Scientist: The target is a DUF5615 family PIN-like protein from Rubrivirga, with this sequence: MRLLADENVSLLSILLLRDRGLDVVSVLETHPGLDDPDVIRLARRLGRALITFDSDIGERIFKDGDPPPPSVIYLRFIQSDAEETARVVLQLLALDGVRVGESYVTYRNGRVRHQPLPPSTAPE

The starting minibinder is: SIIMRIKKKIRDTKRIIKNIKNFIEIAEKNELSKLLEELYVSAREFQLPHKKKQLIELKEELKKAEKQ

Computed backbone of the complex, before any changes:
Amino acid sequence: MRLLADENVSLLSILLLRDRGLDVVSVLETHPGLDDPDVIRLARRLGRALITFDSDIGERIFKDGDPPPPSVIYLRFIQSDAEETARVVLQLLALDGVRVGESYVTYRNGRVRHQPLPPSTAPE
Amino acid sequence: SIIMRIKKKIRDTKRIIKNIKNFIEIAEKNELSKLLEELYVSAREFQLPHKKKQLIELKEELKKAEKQ
Repeated sequence: MRLLADENVSLLSILLLRDRGLDVVSVLETHPGLDDPDVIRLARRLGRALITFDSDIGERIFKDGDPPPPSVIYLRFIQSDAEETARVVLQLLALDGVRVGESYVTYRNGRVRHQPLPPSTAPE
Repeated sequence: SIIMRIKKKIRDTKRIIKNIKNFIEIAEKNELSKLLEELYVSAREFQLPHKKKQLIELKEELKKAEKQ
């Protein structure tokens, strides 16, 4: 699965994911300072699942109607350990990678929730 | 509100700066590989200065918004 990590995902977590063979692009490396609407648009344009710690991403997609990327992985925990972040992402992809690929996925306290993303109707 | 959005951006930017500094510190302490050296140079010479400048700009935006 092709991934885009927002600026809040640490570079150490990115390296750990890449070491496991995942194709991850980091906003911090390539487009530092992008606002949330532009990060969503970038992930959609690149065909990448968006990894984020930011709850505003979901609000923009479901409430404000921003055209979604192929998938969103929302990590709802305090970032204290780059290894934990990488392990959670790998766990989510290993457990249900097919559903992750078309869903807004929330991870919190060891629990995973999937919500369907709105249909992609807007041209890129 | 616009003030709360700016405050959130400031908090996020401070966290990003802390994460970049932590990466730089670990990279320097562990003498990382040549592949990681390119990321280290980007973090030190591009990413960190850019985010520090953005933090200054956001703080000025907050001051202006609070005076209106």

Colleague: All structures and outcomes here are computed, and none has been measured experimentally.

Scientist: The first design makes R15S and I20F in the binder. R15 hydrogen-bonds to target N8, and I20 rests against target L28. Does the pair help or hurt binding?

Colleague: It is predicted to hurt, and the binder has no reliable placement. Losing the hydrogen bond or crowding L28 could be responsible. The starting design remains the template.

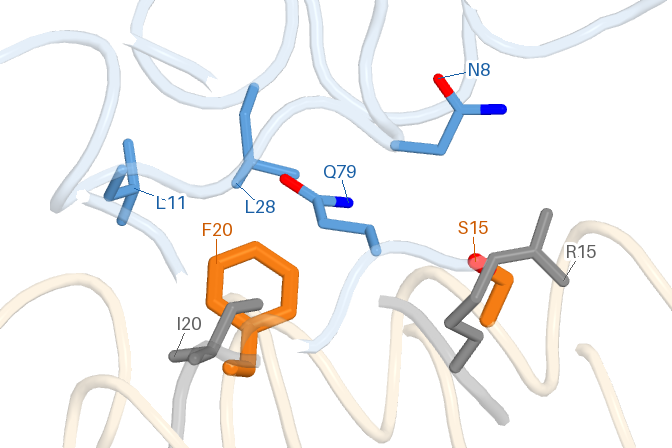
R15S and I20F with target N8, L11, L28 and Q79; old side chains are gray, new ones orange and target residues blue. Dashes in these pictures mark polar contacts in a single prediction; only those that persist from model to model count as bonds in the text.

Scientist: Binder D12 sits near another negative charge, target D54. True or false: D12K strengthens binding.

Colleague: False; predicted binding is essentially unchanged. K12 forms salt bridges with target D36 and D54, but binder K8 loses its bridge to D54, and binder K51 its contact with target L28. These changes may cancel. The template stays.

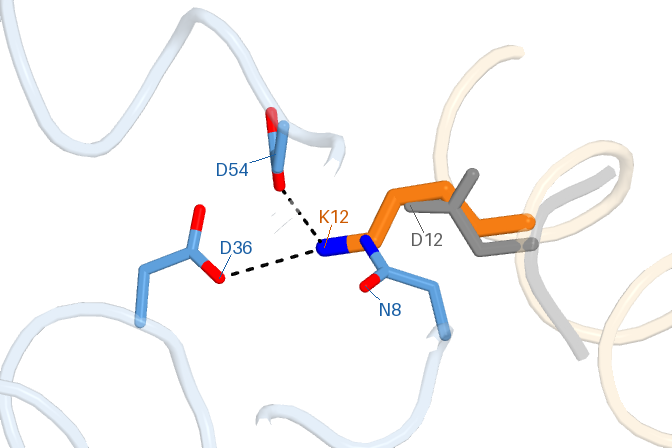
D12K with target N8, D36 and D54.

Scientist: Binder F23 lies against target L11, L12 and L15, and binder I26 against L12. What is your verdict on F23A with I26V?

Colleague: Unfavourable; modelled binding goes down, with no dependable docking. Both side chains shrink, probably leaving those leucines poorly covered.

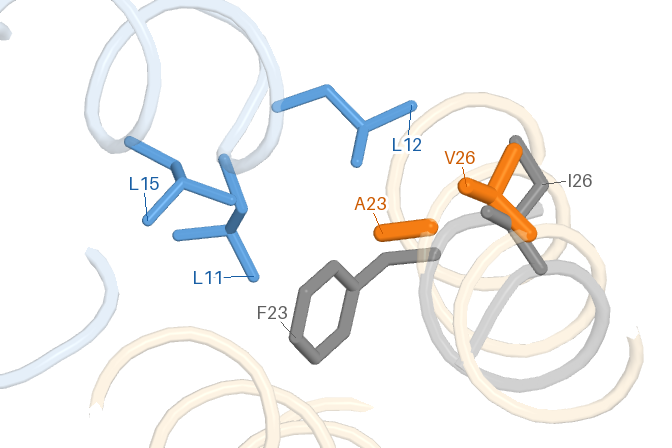
F23A and I26V with target L11, L12 and L15.

Scientist: Will the target be bound less tightly after F23M alone, at that same leucine patch?

Colleague: Yes, less tightly in the prediction, and the binding position is uncertain. Methionine is hydrophobic, but its flexible chain may be a poor substitute for a flat ring.

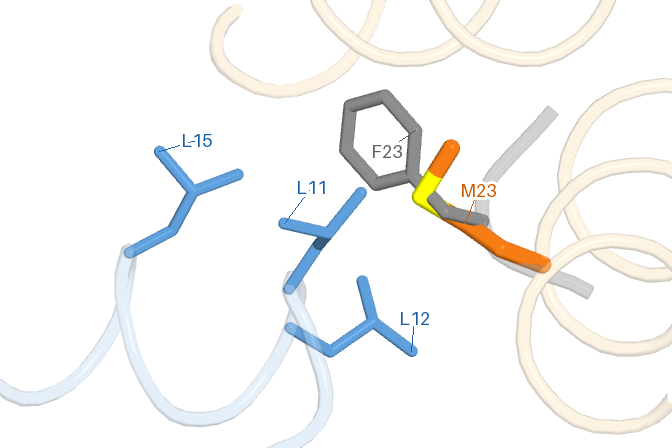
F23M with target L11, L12 and L15.

Scientist: Binder A43 only grazes target L11. Is A43M expected to increase affinity?

Colleague: No; little change is expected. M43 reaches target L11 and L28, and binder N19 gains hydrogen bonds to the target backbone at E7, V9 and L11. However, binder I16, F23 and L39 lose contact with target L28, L12 and L15, respectively. The interface seems to rearrange without net gain, so A43 stays.

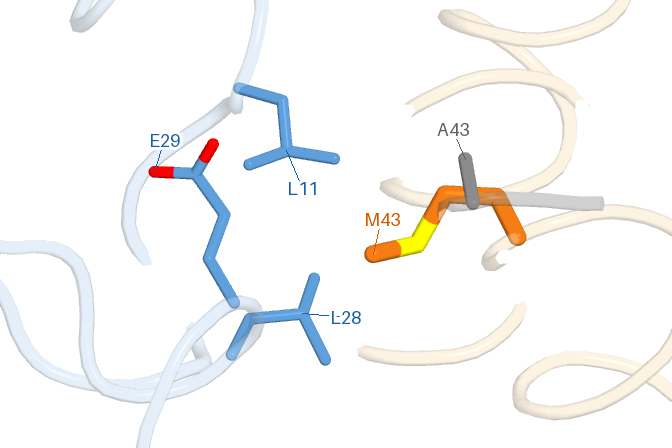
A43M with target L11, L28 and E29.

Scientist: Binder F46 leans on target P32, and binder Q54 skims target G33. Do F46K and Q54E make the binder less effective?

Colleague: No; it is predicted to be about equally effective. K46 keeps the P32 contact and hydrogen-bonds to target E29's backbone, while binder Q47 gains contact with E29. E54 lands near the like charge of target E7, possibly offsetting those gains. Neither mutation is kept.

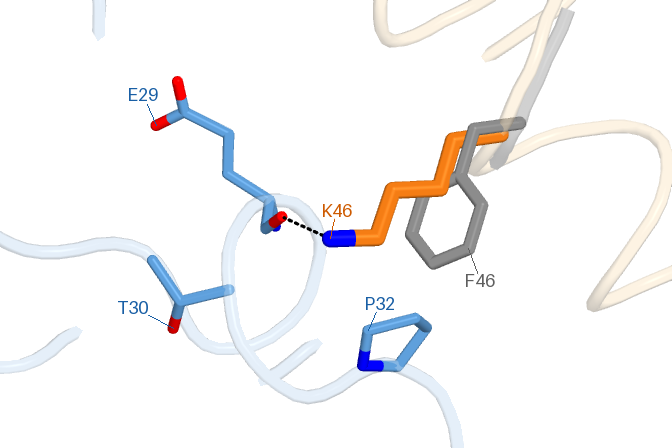
F46K with target E29, T30 and P32.

Scientist: Does pairing D12S with Q54E help or hurt? Binder D12 is near target D54, and binder Q54 at the edge of target G33.

Colleague: Neither, by prediction. S12 hydrogen-bonds to target N8, and E54 still only skims G33. As with D12K, removing the like charge brings no gain, suggesting that it costs little. The template stands.

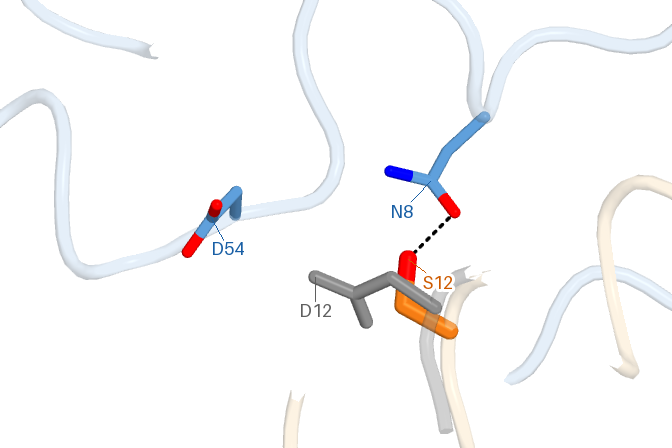
D12S with target N8 and D54.

Scientist: Binder K9 brushes target D35, and binder R15 has its hydrogen bond to target N8. True or false: K9F with R15S strengthens binding.

Colleague: False; computed binding gets weaker, with no trustworthy arrangement. Both designs containing R15S lose ground, which casts suspicion on it, but neither isolates it.

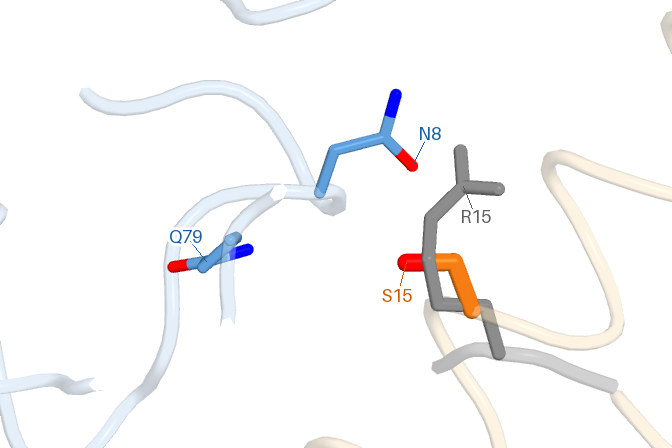
R15S with target N8 and Q79.

Scientist: Binder H50 rests on target P32. What verdict does H50N get?

Colleague: Neutral; predicted binding is flat. N50 makes no lasting target contact, so the histidine probably contributes little. The mutation is not adopted.

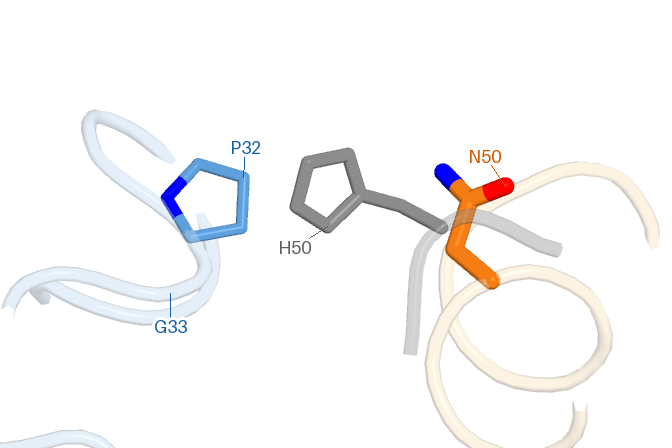
H50N with target P32 and G33.

Scientist: Back at the binder ring covering target L11, L12 and L15, is binding less tight after F23S?

Colleague: Yes, it is modelled as less tight, and the complex is poorly defined. Small, polar serine presumably cannot shield those leucines from water.

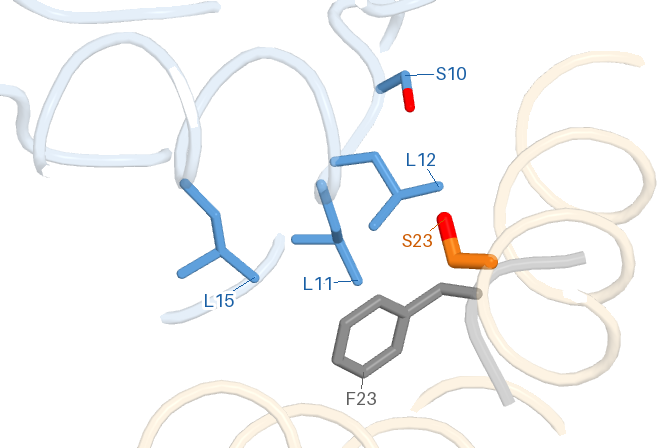
F23S with target S10, L11, L12 and L15.

Scientist: Binder Q47 lies against target L28. Is Q47M expected to raise affinity?

Colleague: Yes, a large increase is expected. M47 keeps the L28 contact and also reaches target L11 and E29. Replacing a polar amide with a flexible hydrophobic chain likely suits the space between the leucines. This becomes the template.

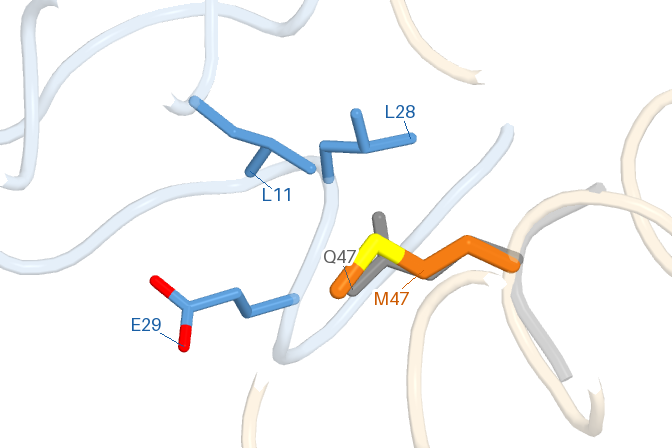
Q47M with target L11, L28 and E29.

Scientist: On that template, does H50F, at the contact with target P32, make the binder less effective?

Colleague: No, more effective in the prediction. F50 touches the same proline, but a nonpolar aromatic face probably fits its ring better. H50F joins Q47M in the template.

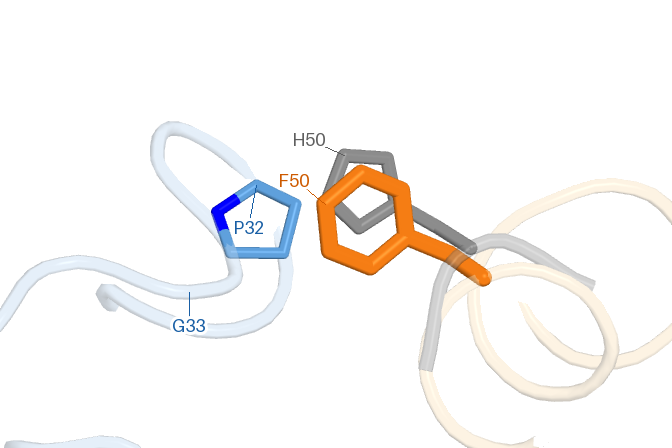
H50F with target P32 and G33.

Scientist: Binder A43 still just grazes target L11. Does A43L help or hurt?

Colleague: It hurts predicted binding badly, leaving no credible placement. Methionine is tolerated here in the starting design, so size alone is an unlikely explanation. Leucine's branching may clash, or M47 may now occupy the spare room.

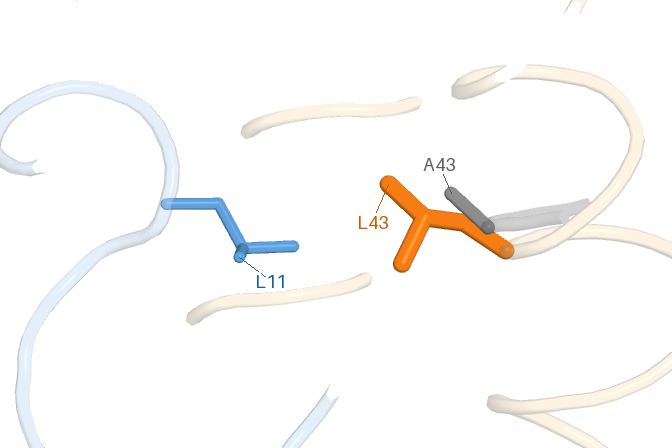
A43L with target L11.

Scientist: Binder F23 covers target L11, L12 and L15, while binder L39 contacts target L15 and E29. True or false: F23W with L39Y strengthens binding.

Colleague: False; predicted binding gets much weaker, and the docking is unreliable. Two larger side chains may overfill the area around L15.

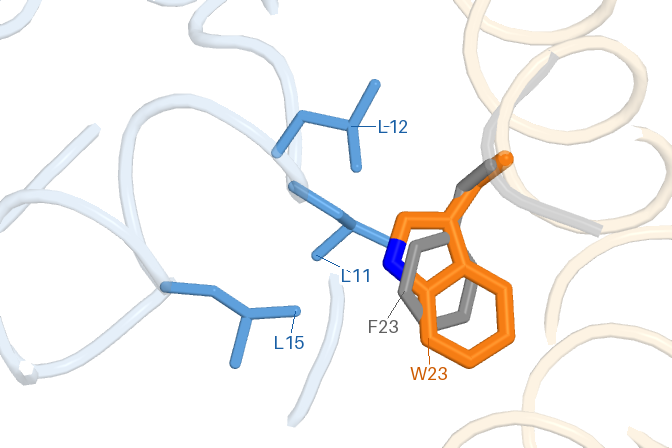
F23W with target L11, L12 and L15.

Scientist: And your verdict on F23W alone, against those same leucines?

Colleague: Strongly unfavourable; computed binding falls sharply even without L39Y. W23 still touches target L11, L12 and L15, so the contacts don't explain the drop. The larger ring may fit them less well. F23 stays.

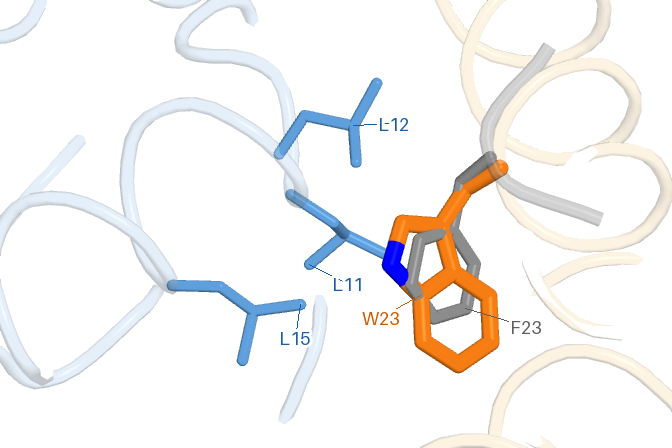
F23W with target L11, L12 and L15.

Scientist: Binder N19 rests against target S10, and binder L32, in a loop, has no persistent target contact. Will N19D with L32M loosen binding?

Colleague: No, binding is predicted to tighten. D19 keeps the S10 contact and hydrogen-bonds to S10 and target L11's backbone, while M32 stays clear of the target. Binder I16, F23 and L39 lose contact with target N8, L15 and E29, respectively. Aspartate is a good hydrogen-bond acceptor, which may explain the gain, but neither mutation is tested alone. Both enter the template.

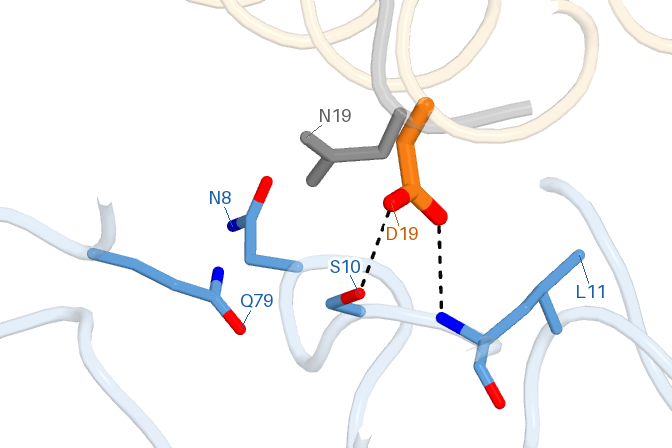
N19D with target N8, S10, L11 and Q79.

Scientist: Binder F23 now contacts target L11 and L12, and binder L36 contacts target L15. Are F23A and L36D expected to increase affinity?

Colleague: No; a decrease is expected. A23 only brushes L11, and D36 scarcely reaches L15, although binder L39 regains target E29. Removing hydrophobic cover and putting a charge beside a leucine could both contribute. The template holds.

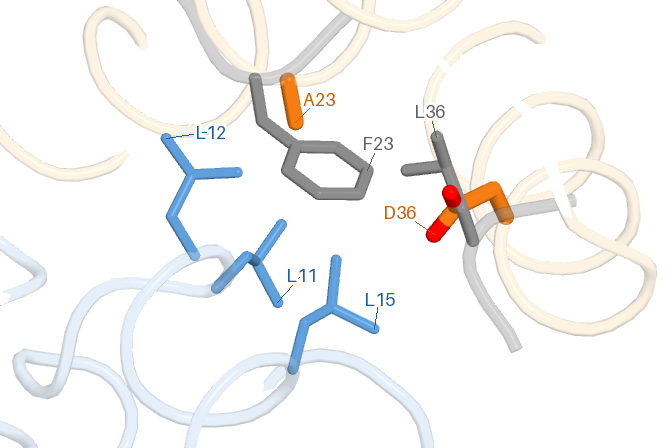
F23A and L36D with target L11, L12 and L15.

Scientist: Which design is best overall?

Colleague: The one carrying N19D, L32M, Q47M and H50F. It has a confidently modelled interface and is predicted to bind far better than the start. Its sequence is: SIIMRIKKKIRDTKRIIKDIKNFIEIAEKNEMSKLLEELYVSAREFMLPFKKKQLIELKEELKKAEKQ

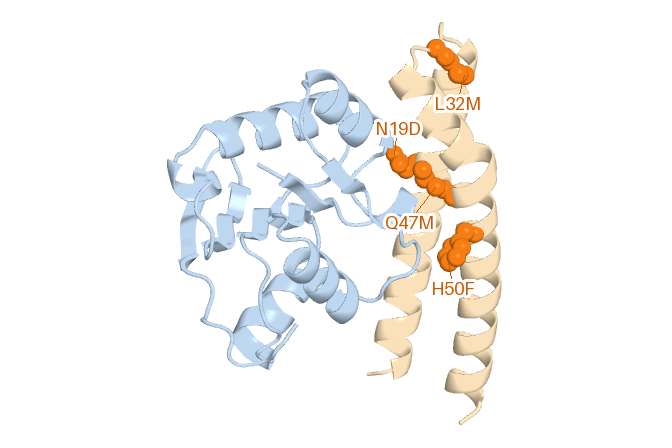
The final complex, with the target pale blue, the binder pale orange and side chains that differ from the start as orange spheres.

Scientist: So what does this target want from a binder?

Colleague: The predictions favor well-fitted hydrophobic cover for target L11, L12, L15 and L28. Binder F23, I26, L36 and L39 cover the first three, while I16, I20 and M47 meet L28. Methionine at binder position 47 gives the largest gain, and phenylalanine at 50 suits target P32, alongside binder F46.

Around that core, the predictions favor a hydrogen-bond acceptor at binder position 19, facing target S10 and the L11 backbone, though aspartate is only tested together with L32M. Binder K8, K9 and K51 form salt bridges with target D54 and D56, D35, and E7, respectively. New polar contacts from binder positions 12 and 46 bring no net gain.

They argue against replacing binder F23, whether with something smaller, more flexible or larger, and against leucine at 43 alongside M47. Changes to binder R15, I20, I26, L36 and L39 also call for caution, though their setbacks all come from paired mutations.